# Substitutions in a minibinder against a hydrogenase maturation protease

The target is a hydrogenase maturation protease from Rhodobium.

Target sequence: MLIIGVGHPMRGDDAAGPIAAERLADRGLDAIVLDGEGARLIHAWEGRDQIVVIDAADGGGPPGTVHVIDAAKEALSSGRFHYSSHAFGLAEAVETSRALGDLPPNFTIYAITGADFTLGKSLSPDVAAAVERVVERIAESAEKAEMP

Starting binder: QRRRRFRLDGFSPEEIVEIIKIIMIIIQYLVKELEKTKDPEQKKKLKKLIRELLDLYFELEEAAEKEKQ

Predicted complex (target, then binder):
């Protein structure tokens, strides 16, 4: 399982993914931070069996709302997307990998609705709480897979 | 390492960014063409081309990132 925290660590709630990935890496899980650029994303997940992405979304509910998307079963089209300034970002990268037949067969996206993406701001309280829930959910899932 | 470079050493960072944007547009266009293509041999050729452009795109993004460091 490779965990990818997507976002910018200095841009308010866009740090949700990076912070989550750092906490999961501190627990010994295979977790990295990427800025959401699609070529880097495809390069990172190519050849993997299981991907977990954690990203901030703009909209789709109150701040701190967590959307869980099974990218192997659902196309990522327009709608309730992650917050991104990249023209070729997460949605485009997933759909390109799918079209090539290269999308990892287990691919989960945790999209956390953000409130404030201002440069220099820390996570808003509702987003920080959501990050903690997502981190615990992923860590518990990884622990159960190793138990007899 | 050093490839044969005919023009990249002469490009500004802004020009390299514009080249990356053009490659992005081409990749997205070719993905749409791949989705319309039914002939398995043409699909294979399109997939190979898209993968080669993704590799070039990744290399250019990595080079641009190192210049900022």

All structures and binding outcomes here are computer predictions, not measurements.

## K36→A and E41→K

The binder substitutions K36→A and E41→K leave predicted binding essentially unchanged. Neither position makes steady contact with the target, before or after, which probably explains why their charges matter so little. The starting design remains the template on which variants are built.

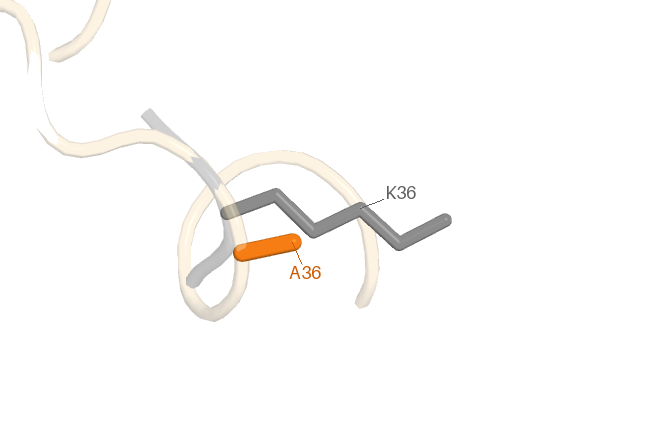
K36→A, with the old side chain gray and the new one orange; target residues, blue in the close-ups, are too distant to appear here. In every panel, a dashed line is a polar contact in that particular model; a bond that most other predictions lack is treated as absent in the text.

## Q28→Y and F58→W

Combining Q28→Y with F58→W gives a predicted loss. Q28, on the binder's first helix, rests against target F88, whereas tyrosine finds no steady partner. F58, on the second helix, lies across target A39, R40 and H43, but tryptophan keeps only R40. The larger side chains seem to fit less well, though either could be responsible.

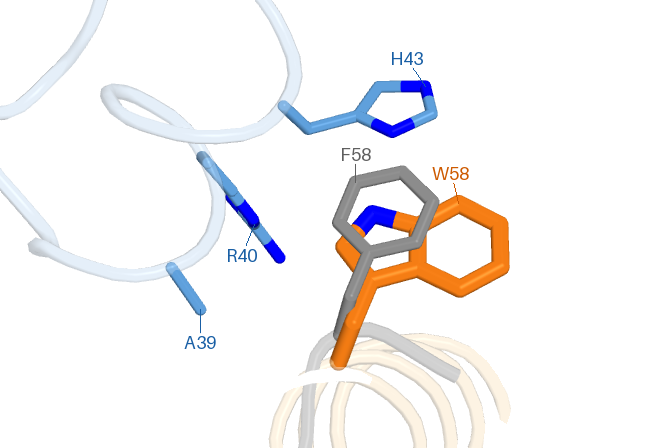
F58→W beside target A39, R40 and H43.

## K47→Y and L54→F

With K47→Y and L54→F, the modelled interaction gets much weaker. In the template, K47 lies against target L100, and L54 nestles against target I42 and F88. The variant has no reliably predicted binding position, so crowding by the new rings is only a possible explanation.

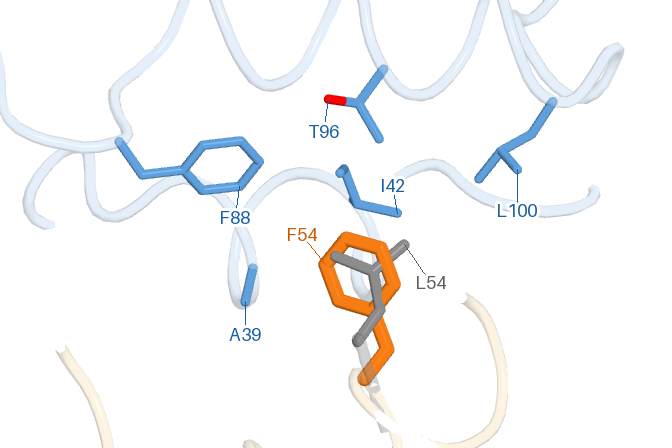
L54→F among target A39, I42, F88, T96 and L100.

## Y57→M

The Y57→M variant is predicted to bind more tightly and becomes the template. Tyrosine hydrogen-bonds to target E37 and touches A39 and F88, while methionine retains only A39. These reduced contacts do not explain the gain. A slimmer, nonpolar side chain may simply be easier to accommodate here.

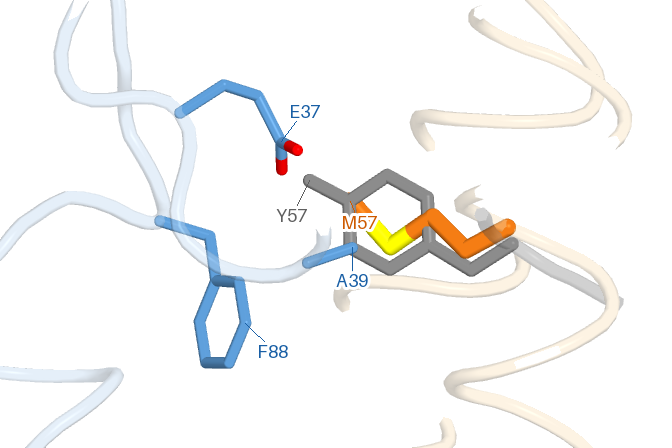
Y57→M near target E37, A39 and F88.

## E61→N

E61→N makes no appreciable difference to predicted affinity. Binder E61 touches target R40 but also sits near the like charge of E37. Asparagine replaces that potential repulsion with a hydrogen bond to E37, and binder M57 now reaches target F88. The chemistry looks favorable, yet the template stays as it is.

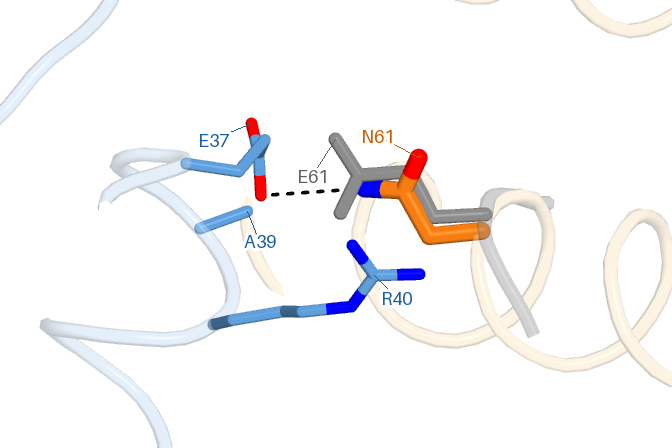
E61→N near target E37, A39 and R40.

## E65→Q

After E65→Q, the modelled interaction is about as strong as before, and the substitution is set aside. Binder E65 forms a salt bridge with target R40, and glutamine offers a hydrogen bond instead. A neutral polar partner apparently serves equally well.

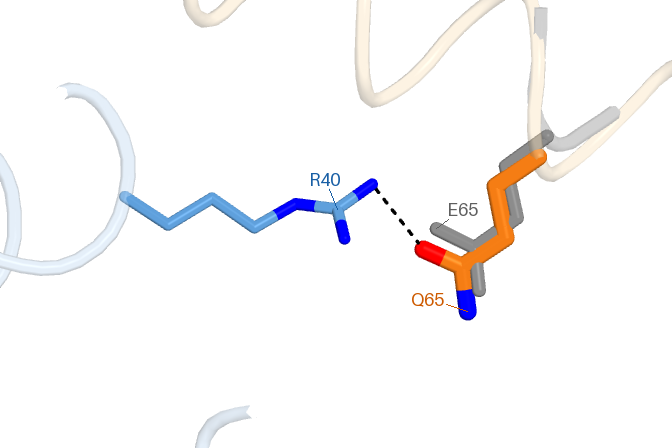
E65→Q beside target R40.

## R51→F and M57→W

Together, R51→F and M57→W are expected to reduce affinity sharply. Binder R51 lies against target L100, hydrogen-bonds to its backbone and forms a salt bridge with D102. Phenylalanine preserves only the nonpolar contact. Tryptophan extends from target A39 to G38 and F88, while binder L54 loses touch with F88. Lost polar bonds, added bulk or both could account for the result.

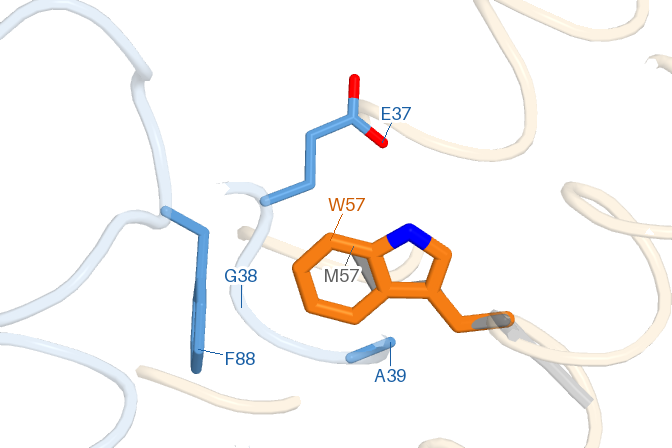
M57→W near target E37, G38, A39 and F88.

## E61→G

E61→G brings neither a predicted gain nor a loss, and is not retained. Glycine gives up the side-chain contacts with target E37 and R40 but makes a backbone hydrogen bond to R40. Meanwhile, binder M57 reaches target F88 and binder F58 reaches A39. The side chain at position 61 appears dispensable.

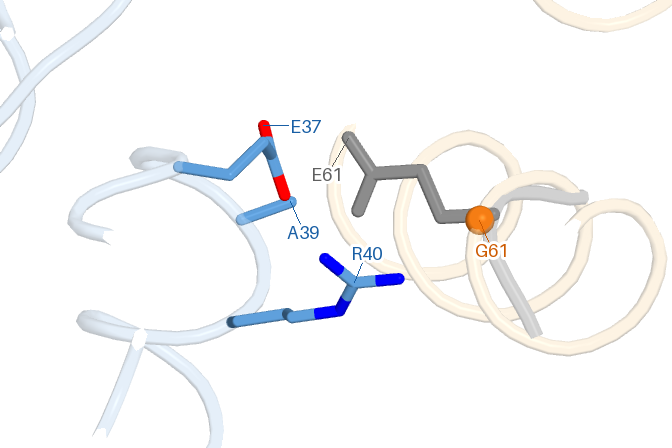
E61→G near target E37, A39 and R40.

## L34→D

L34→D is predicted to destabilize the complex severely. Leucine, on the binder's first helix, covers target A99, which aspartate only grazes. Binder M24 also loses its contact with target A87. A short, charged side chain is probably a poor partner for alanine's methyl group, which cannot compensate it for shedding water.

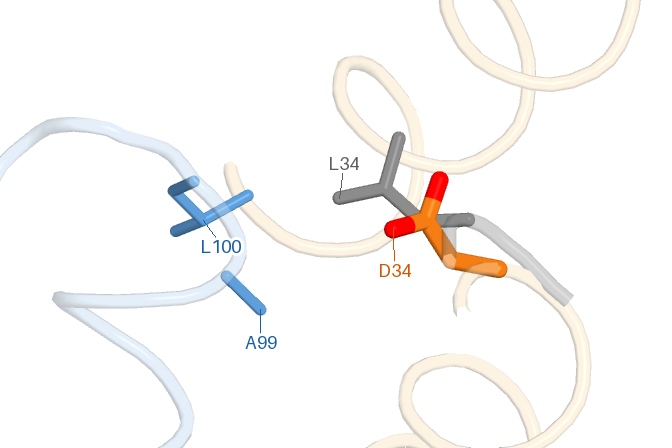
L34→D beside target A99 and L100.

## F58→Y and E61→N

The variant carrying F58→Y and E61→N is predicted to bind about as well as the template, which is kept. Tyrosine maintains phenylalanine's contacts with target R40 and H43 and adds A39, while asparagine again hydrogen-bonds to target E37. Since E61→N alone is also neutral, the added hydroxyl at 58 seems to be tolerated without benefit.

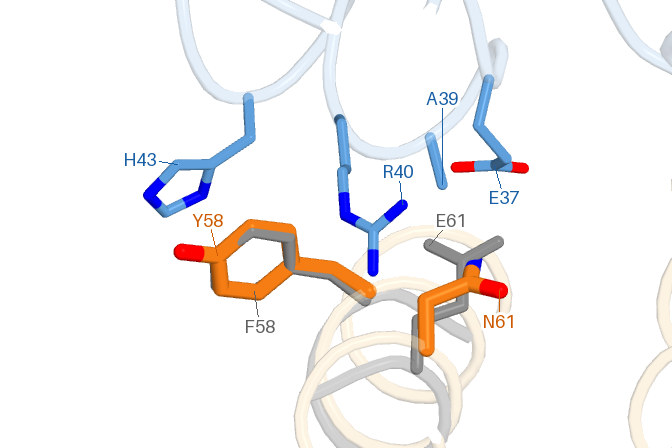
F58→Y and E61→N with target E37, A39, R40 and H43.

## R51→Q and L54→E

Pairing R51→Q with L54→E produces a large predicted loss. The model cannot place this binder with confidence, so the new contacts are unknown. Glutamine cannot reproduce arginine's salt bridge with target D102, and glutamate puts a charge where leucine meets the nonpolar target residues I42 and F88. Either change could be costly.

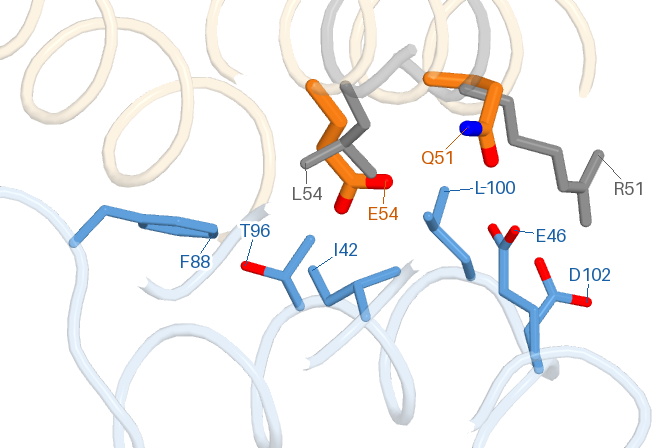
R51→Q and L54→E with target I42, E46, F88, T96, L100 and D102.

## K47→Y

On its own, K47→Y is predicted to make binding far weaker. Tyrosine keeps lysine's contact with target L100 and adds a hydrogen bond to D102. However, binder R51 loses both its packing and its backbone hydrogen bond at L100, and gains a salt bridge with target E46. The ring seems to displace a neighbor whose contacts are worth more than its own. This substitution could also suffice to explain the earlier loss alongside L54→F.

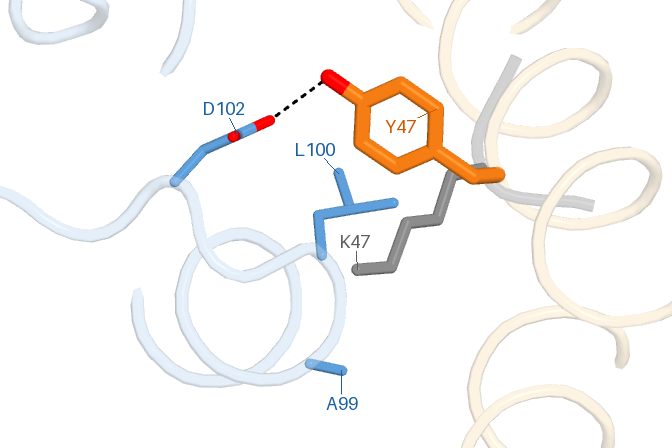
K47→Y beside target A99, L100 and D102.

## R51→M and E61→N

R51→M together with E61→N weakens the modelled interaction. Methionine still lies against target L100 but can form neither the hydrogen bond to its backbone nor the salt bridge with D102. Asparagine bonds to target E37 as before. Because E61→N alone is neutral, the loss most likely comes from removing arginine.

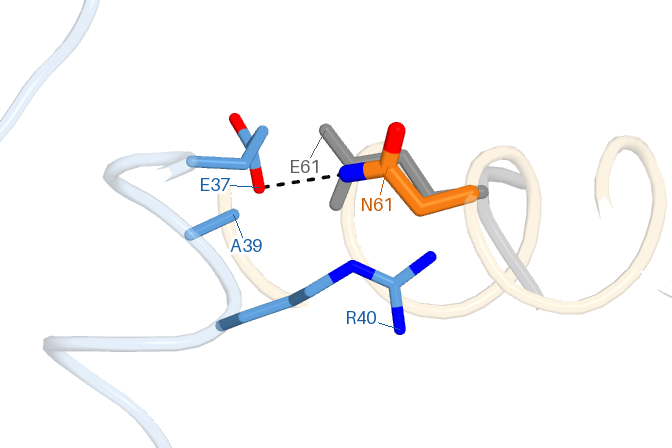
E61→N with target E37, A39 and R40.

## R51→N

The single substitution R51→N is expected to reduce affinity greatly. Asparagine loses arginine's polar bonds to target L100 and D102 and scarcely reaches L100 at all. The milder loss in the methionine variant suggests that a long side chain helps, although arginine's charged tip seems to matter as well.

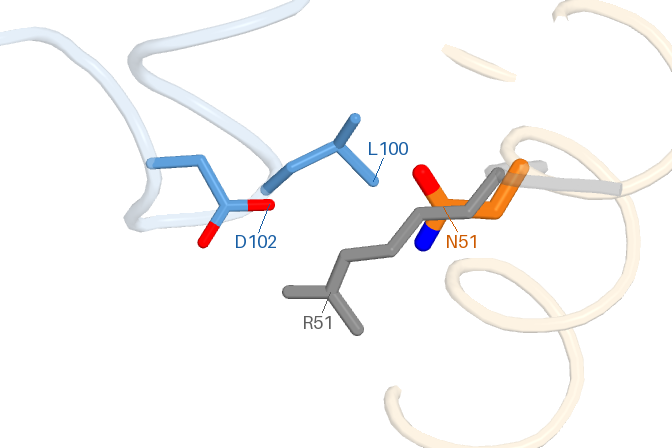
R51→N beside target L100 and D102.

## M24→I and M57→L

M24→I and M57→L together yield a predicted gain, and both enter the template. Isoleucine keeps methionine's contact with target F88 but gives up A87. Leucine at 57 touches target F88 as well as A39. Binder F58 regains target A39, while binder Q28 leaves F88. Branched, less flexible side chains may fit more snugly around the F88 ring, but the credit cannot be divided between them.

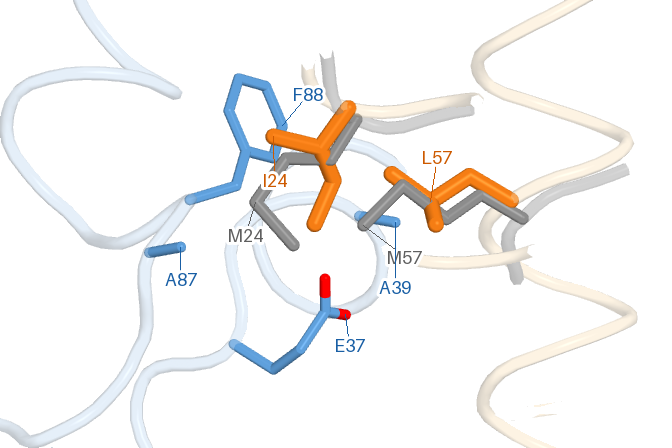
M24→I and M57→L with target E37, A39, A87 and F88.

## K47→I and L57→Y

With K47→I and L57→Y, the binder is predicted to bind more weakly. Isoleucine still touches target L100, and tyrosine restores the hydrogen bond to target E37 while keeping A39 and F88. Yet binder R51 again loses its hold on L100, and binder V31 leaves target T96. Both substitutions are suspect: one echoes the disturbance seen with K47→Y, and the other restores a residue whose removal gave a predicted gain.

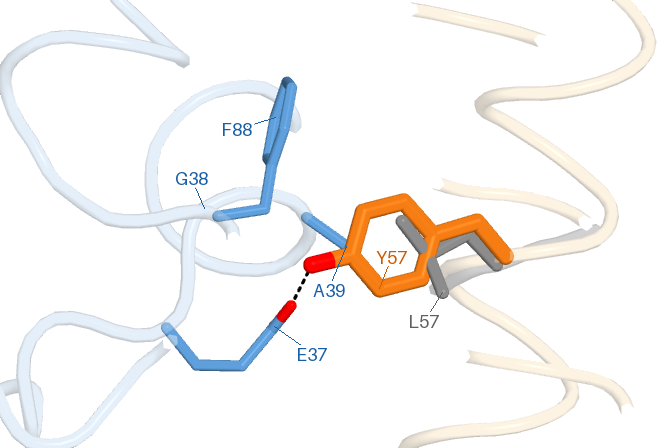
L57→Y near target E37, G38, A39 and F88.

## The resulting design

The best design carries M24→I and Y57→L, the latter reached by way of methionine. It is predicted to bind far more tightly than the starting binder, with a confidently modelled interface.

Final binder: QRRRRFRLDGFSPEEIVEIIKIIIIIIQYLVKELEKTKDPEQKKKLKKLIRELLDLLFELEEAAEKEKQ

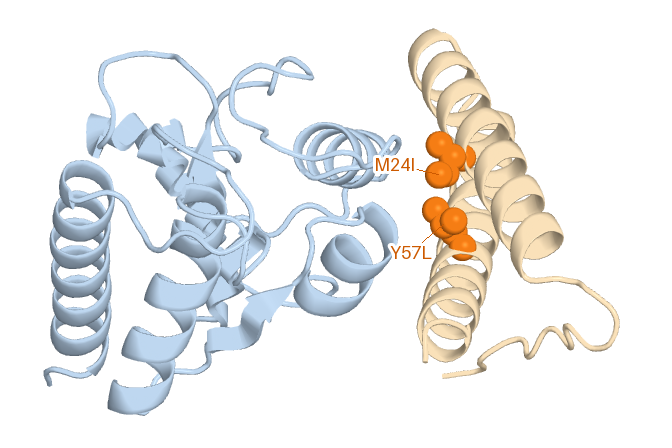
The final complex, with the target pale blue, the binder pale orange and the side chains that differ from the start as orange spheres.

## What this target wants from a binder

The predictions favor a nonpolar face built from both binder helices. Binder I24, I27, L54 and L57 gather around target F88, with L54 also meeting I42 and L57 meeting A39. Binder V31, L34 and I50 cover target T96, A99 and L100 respectively, although the side chains at 27, 31 and 50 remain untested. Position 57 does best with a medium-sized nonpolar residue, and position 58 accepts phenylalanine or tyrosine against target A39, R40 and H43.

Among polar contacts, the predictions favor arginine at binder position 51, bonding to the backbone of target L100 and to D102. Lysine at 47 leaves that arrangement intact. The binder's acidic residues near target R40 appear less demanding: E61 and E65 can each be replaced with little predicted effect, while the salt bridge from E62 is untested.

The changes to avoid, by these predictions, are replacing R51, putting tyrosine at 47 and putting a negative charge at 34. Tryptophan at 57 or 58, and phenylalanine or glutamate at 54, also accompany predicted losses, though only in paired substitutions. Throughout, preserving the fit of neighboring residues appears to count for more than adding a hydrogen bond.